The target is a putative glycoside hydrolase from Brevundimonas.

Target sequence: GQESARALTFSQGGGQAMIVAQPVDLTRQSNGEMAIAFRYRVDARAEGPVFLTLGAGSVDISGLIGAAPVGEWRTLKVRLSCLRDRGADIAAVDQPWGLRTNADFAVTVEDIRLASNEGDAVCPTQ

Starting minibinder sequence: QRERERERNLFRFDLRKFIEVRRFRGRRADGSEVEIEIARQRYRDEDGDLVEAELIEITPSRR

In silico complex, binder last:
Amino acid sequence: GQESARALTFSQGGGQAMIVAQPVDLTRQSNGEMAIAFRYRVDARAEGPVFLTLGAGSVDISGLIGAAPVGEWRTLKVRLSCLRDRGADIAAVDQPWGLRTNADFAVTVEDIRLASNEGDAVCPTQ
Amino acid sequence: QRERERERNLFRFDLRKFIEVRRFRGRRADGSEVEIEIARQRYRDEDGDLVEAELIEITPSRR
Repeated sequence: GQESARALTFSQGGGQAMIVAQPVDLTRQSNGEMAIAFRYRVDARAEGPVFLTLGAGSVDISGLIGAAPVGEWRTLKVRLSCLRDRGADIAAVDQPWGLRTNADFAVTVEDIRLASNEGDAVCPTQ
Repeated sequence: QRERERERNLFRFDLRKFIEVRRFRGRRADGSEVEIEIARQRYRDEDGDLVEAELIEITPSRR
């Protein structure tokens, strides 16, 4: 099979997943409009809002998740400045990626990384 | 080689390399029970320094 990534299942009213790592200062990267990027495959539709998180910053990605066909791999790049403007302490990032929802949802994710904005990084509207 | 390339590579996570280390129950302040799974990844960066990251999953407990 192709299951080399990690499946995240949020049942019984949601949950969260997050990476915790050594703190890094991403101020220069944020000013340069770099993005947090990952590949994802929706395995079951979200039954409520889904947020991408970076530290205390959060961005509602429900529209993007809802537009993705179930079972199809997609890539999402969210500009760091978007997360900074929405609560992230960009100078001291020790939680560089997370997902949070209060509803049932299932998604498989891989390849979480810092990425250049090659015209494909977004800042979803709240 | 300077900090510039390393800053672009400050983090990249292969989710397959977070191995299940432990699972336990916790309790929120409101008394609700949660299940917590912590998986760990250890690797050496381009400078040879040992780095560690954790993937933490928190979900409601089922009885």

All structures and changes in binding described here come from computation, not measurement.

Problem: Would one expect the binder variant F13M+I58V+R62M to bind less well than the starting design?

Solution: Yes, much weaker binding is predicted. Originally, binder Phe13 rests against target Ile19, Pro96 and Ile112, binder Ile58 pairs with target Gln16, and binder Arg62 hydrogen-bonds to target Gln12. The variant cannot be placed reliably on the target, and no single edit can be blamed.

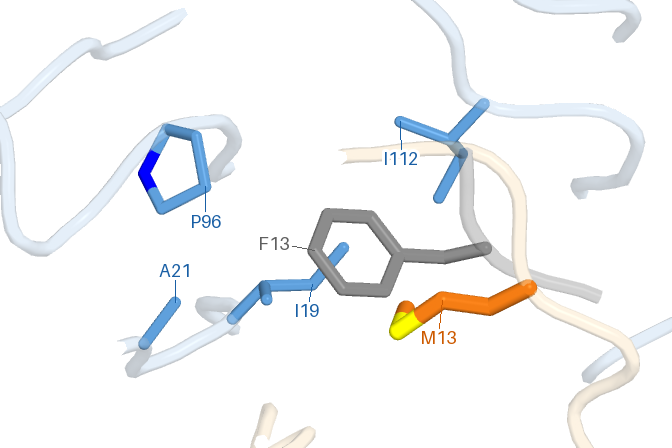
F13M near target Ile19, Pro96 and Ile112, with the old side chain gray, the new one orange and target residues blue. Throughout, dashed lines are the polar contacts of just the one model drawn; a bond that most other predictions lack is treated as absent in the text.

Problem: Does F11D leave predicted binding unchanged?

Solution: No, it falls sharply, and no convincing complex forms. Binder Phe11, in the first strand, lies against target Leu26, Ile36, Pro96, Arg113 and Leu114. A small, charged aspartate probably cannot cover this largely nonpolar patch and is costly to bury.

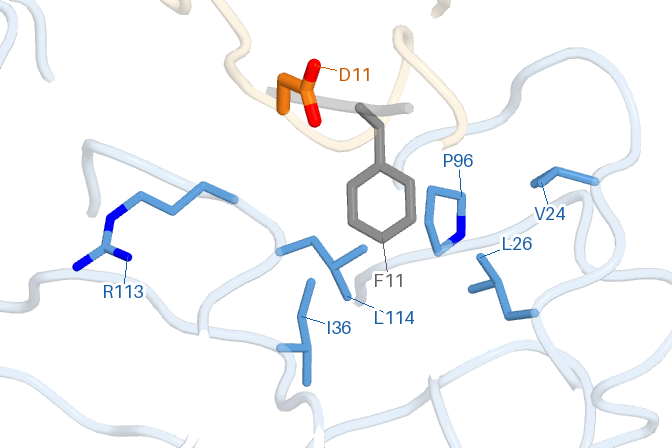
F11D with target Leu26, Ile36, Pro96 and Leu114.

Problem: Is E46L positive, negative or null for predicted affinity?

Solution: Positive, most likely. The binder's loop residue Glu46 has no stable contact, whereas leucine grazes target Val24, which binder Leu10 releases. Binder Tyr43 also settles against target Ala21 and hydrogen-bonds to the target's Gln22 backbone. A nonpolar side chain may help this loop sit closer. E46L is carried forward.

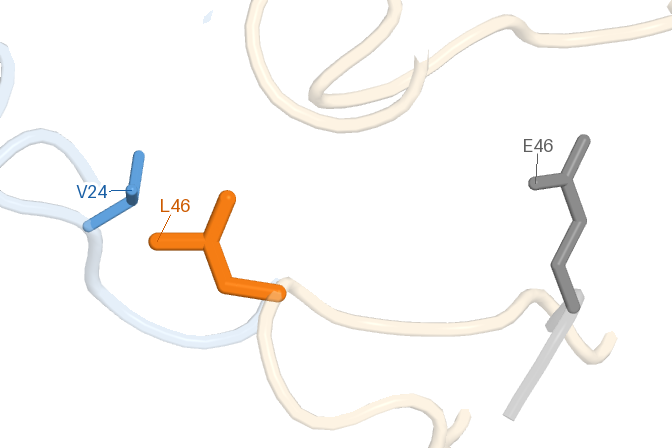
E46L beside target Val24, with the old binder laid onto the new pose.

Problem: The budget covers only variants predicted to improve binding. Does F11K+R16Y+P60R qualify?

Solution: It doesn't; predicted binding drops steeply, with no dependable pose. The edits replace the binder's Phe11 ring, its Arg16 contacting target Glu3 and Ser4, and its Pro60 skimming target Gln12 and Gly14. Another charge at the nonpolar patch is a plausible cause, though lysine is not tested alone.

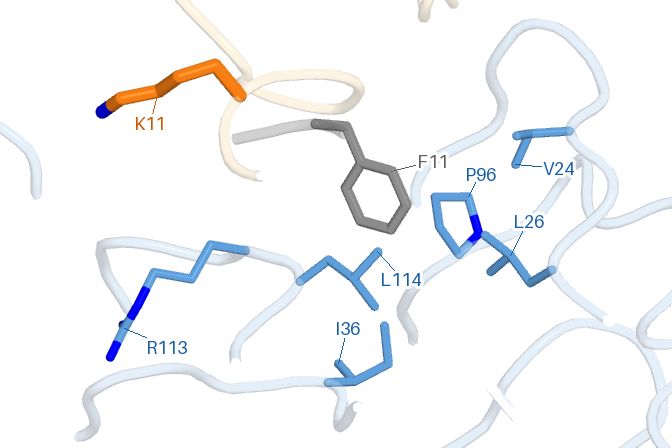
F11K near target Leu26, Pro96 and Leu114, with the variant laid onto the earlier pose.

Problem: By your best estimate, does R12Y+R62H strengthen, weaken or preserve binding?

Solution: It preserves binding, by this estimate. Binder Tyr12 trades arginine's salt bridge with target Asp111 for a hydrogen bond, and removes a positive charge beside target Arg113. These effects may cancel. Binder His62 keeps the contact with target Gln12 and adds a hydrogen bond. Neither edit is kept.

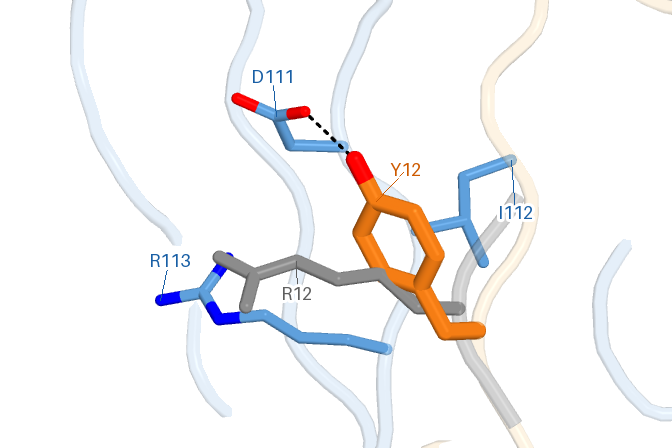
R12Y with target Asp111 and Arg113.

Problem: Would one expect F11Y+K17P+T59R to bind less well than the best design so far?

Solution: No, better binding is predicted. Binder Tyr11 keeps an aromatic ring on target Pro96 and Leu114, shifting from target Leu26 and Ile36 toward Val24. Binder position 17 still makes no lasting contact, and binder Arg59 approaches the like charge of target Arg6. Meanwhile, binder Arg28 gains hydrogen bonds to the backbone of target Gly13 and Gly14. Credit cannot be assigned, and all three edits go forward.

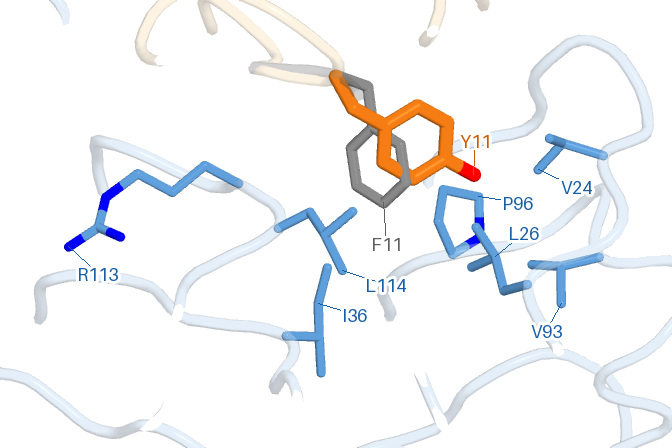
F11Y with target Val24, Leu26, Pro96 and Leu114.

Problem: Does E54L leave computed binding unchanged?

Solution: Yes, essentially. Binder position 54, in the fourth strand, hydrogen-bonds to target Val20 backbone to backbone, which leucine does as well as glutamate. The edit is not adopted.

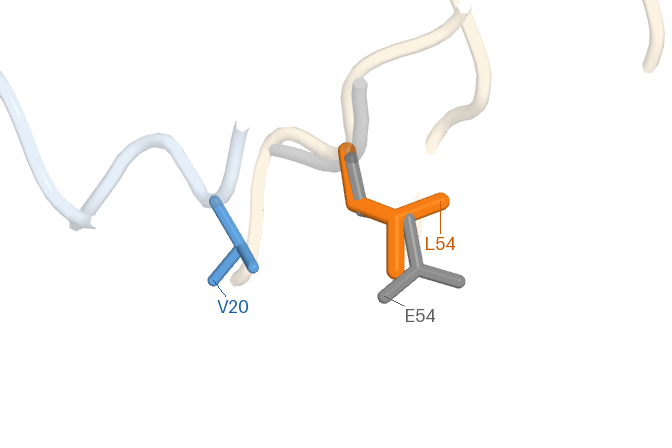
E54L beside target Val20.

Problem: Is the reversion R59T positive, negative or null for predicted affinity?

Solution: Null, most likely. Threonine removes the like charge near target Arg6 and brushes target Thr9, Phe10, Gly14 and Gly15, but binder Arg28 loses its hydrogen bonds to the target. This suggests the earlier gain owes more to F11Y or K17P. The binder retains Arg59.

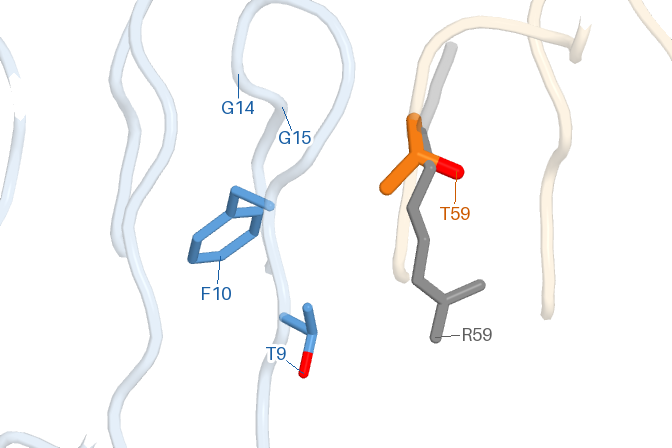
R59T with target Thr9, Phe10, Gly14 and Gly15.

Problem: If only predicted improvements are worth funding, does V21P+Q41I qualify?

Solution: It qualifies; predicted binding goes up. Binder Gln41, in the third strand, has no regular partner, while isoleucine reaches target Ile19, plausibly extending the nonpolar contact made by binder Phe13. Binder position 21 stays off the interface, although proline could stiffen its loop. Their separate contributions are unknown, and both edits join the best design so far.

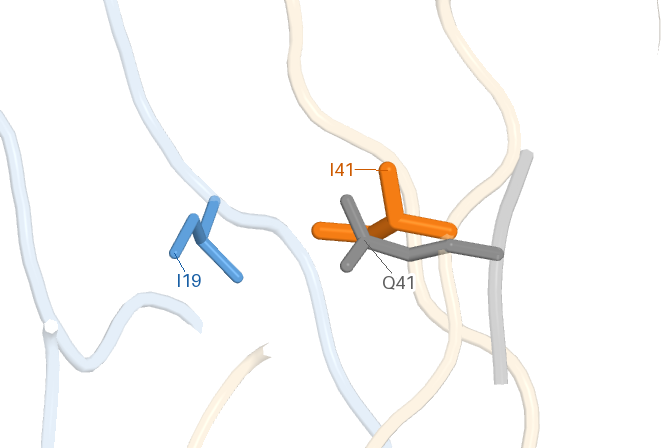
Q41I beside target Ile19.

Problem: Would you estimate that F13M+D14N+L15F strengthens, weakens or preserves binding?

Solution: It weakens binding greatly, by this estimate. Binder Met13 keeps target Ile19 and Pro96 but loses the side-chain packing on target Ala21 and Ile112. Binder Asn14, like aspartate, only grazes target Ser4. Binder Phe15 adds target Trp97 and Glu110 to leucine's contacts, so touching more residues is no guarantee of improvement. Losing the ring at position 13 may matter, but the edits are not separated.

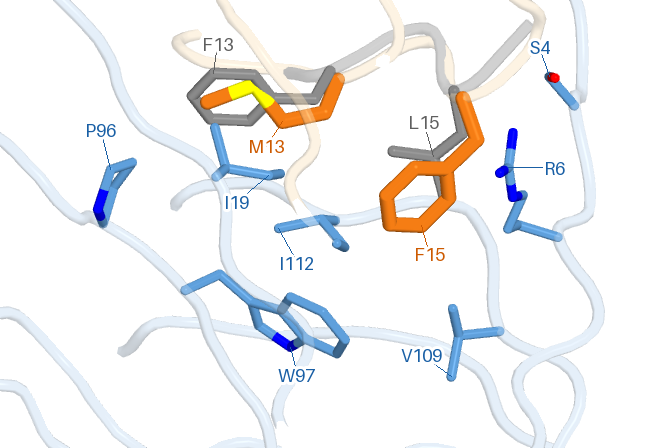
L15F and F13M with target Arg6, Ile19, Pro96, Trp97 and Ile112.

Problem: Would one expect Y11P+L46E to bind less well than the best design so far?

Solution: Yes, far weaker binding is predicted. Binder Pro11 still holds target Leu114 but leaves target Val24 and Pro96. Binder Glu46 also leaves target Val24, hydrogen-bonding to target Gln29 instead. Uncovering this nonpolar surface probably costs more than the polar contact returns.

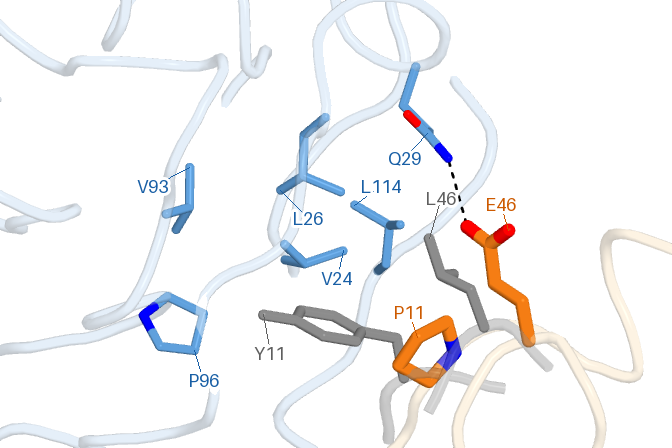
Y11P and L46E with target Val24, Gln29, Pro96 and Leu114.

Problem: Does L10Y+L46K+L55A leave predicted binding unchanged?

Solution: No, it goes down. Binder Tyr10 meets target Leu114 more fully than leucine does, but binder Lys46 abandons target Val24, and binder Ala55 is too short to lean firmly on target Arg6. Binder Arg28 and Tyr43 also lose hydrogen bonds to the target. The lost packing may outweigh the gain.

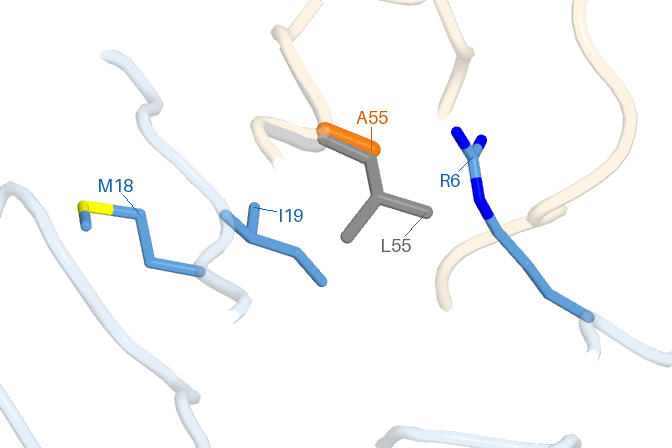
L55A with target Arg6 and Met18.

Problem: Is L15R+I56Y+P60S positive, negative or null for predicted affinity?

Solution: Strongly negative, most likely. Binder Leu15 nestles against target Arg6, Val109 and Ile112, whereas arginine touches only target Ser4. Binder Tyr56 preserves the contacts with target Met18 and Val20, and binder Ser60 swaps proline's packing for hydrogen bonds to target Gly13 and Gly14. L15R is the natural suspect, since it brings positive charge to a nonpolar site bordered by arginine, but it is not isolated.

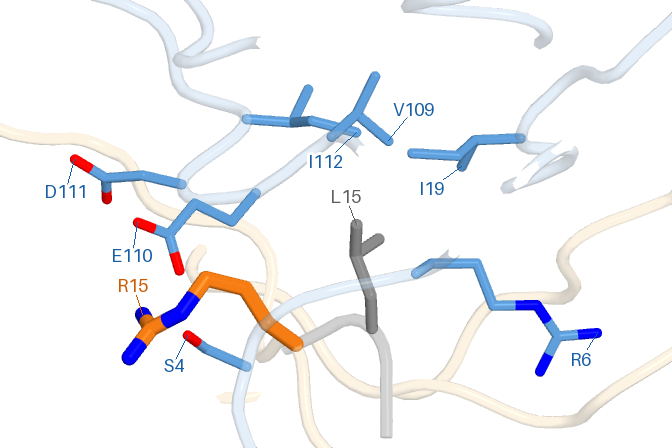
L15R with target Ser4, Arg6, Val109 and Ile112.

Problem: With a budget only for predicted gains, does L10I qualify?

Solution: It doesn't; predicted binding is flat. Either side chain at this binder loop position makes only glancing contact with target Leu114, so the swap changes little and is set aside.

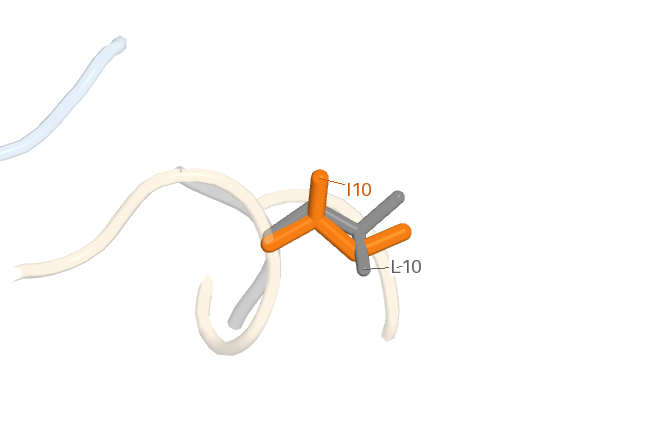
L10I, with no target residue close enough to be drawn.

Problem: What is your best estimate for P60T: is predicted binding strengthened, weakened or preserved?

Solution: Preserved, by this estimate. Binder Pro60 lies against target Ser11, Gly13 and Gly14. Threonine instead touches target Gln12 and hydrogen-bonds to the target's Gly14 backbone, while binder Arg28 loses its bonds to that loop. The exchange appears even, and proline stays.

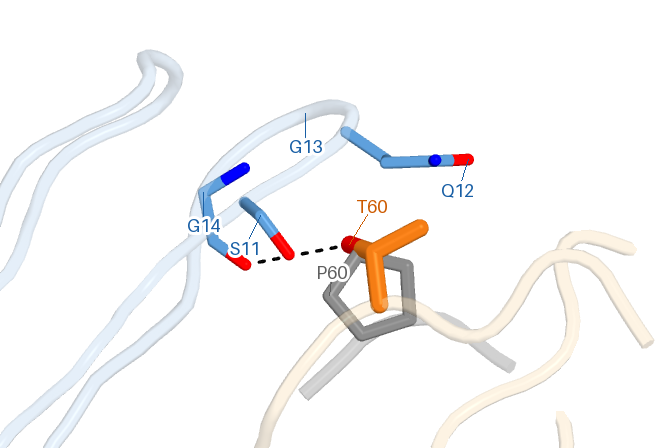
P60T with target Ser11, Gln12, Gly13 and Gly14.

Problem: Would one expect L10I+Y11R+A53Y to bind less well than the best design so far?

Solution: Yes, much weaker binding is predicted. Binder Arg11 keeps target Leu114 but loses target Val24 and Pro96. Binder Tyr53 adds target Ile19 to alanine's contact with target Ala21, yet binder Phe13 and Tyr43 lose that same Ala21, suggesting crowding. Binder Ile10 rests on target Leu114, and since L10I alone is neutral, the other edits are likelier causes.

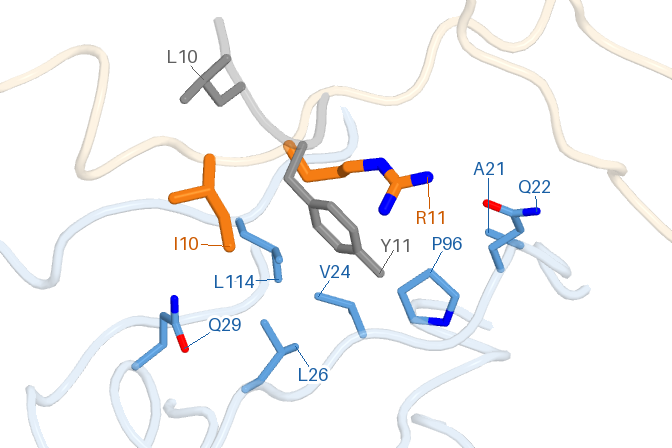
Y11R and L10I with target Val24, Pro96 and Leu114.

The best design overall carries F11Y+K17P+V21P+Q41I+E46L+T59R. It is predicted to bind far better than the starting design, with a confidently modelled interface.

Final sequence: QRERERERNLYRFDLRPFIEPRRFRGRRADGSEVEIEIARIRYRDLDGDLVEAELIEIRPSRR

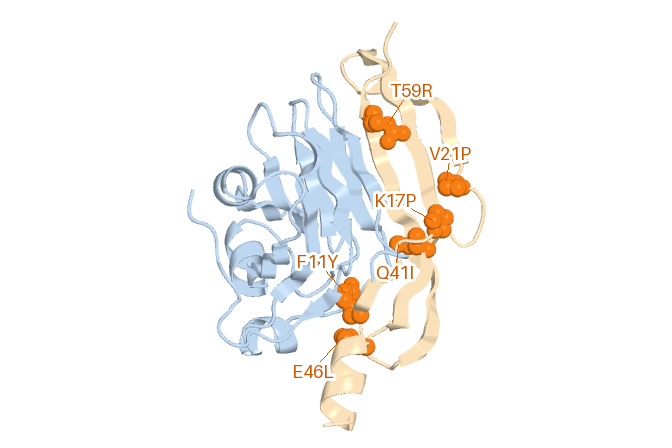
The final complex, with the target pale blue, the binder pale orange and side chains that differ from the start as orange spheres.

The predictions favor a binder that pairs backbones with two target strands: binder Tyr11 and Phe13 with target Leu114 and Ile112, and binder Glu54, Ile56 and Ile58 with target Val20, Met18 and Gln16. They favor an aromatic ring at binder position 11, over target Val24, Pro96 and Leu114, and leucine at 46, also on target Val24. With less direct evidence, they support phenylalanine at binder position 13 and isoleucine at 41 around target Ile19, leucine at 15 against target Val109 and Ile112, and leucine at 55 on target Arg6. That arginine also forms salt bridges with binder Glu37 and Glu57.

Binder positions 10, 12, 54, 59, 60 and 62 tolerate at least one alternative. The clearest thing to avoid is losing the ring at position 11, as every charged or proline replacement appears in a variant predicted to be far weaker. Charge at binder position 15 or 46, methionine at 13 and bulk at 53 also warrant caution.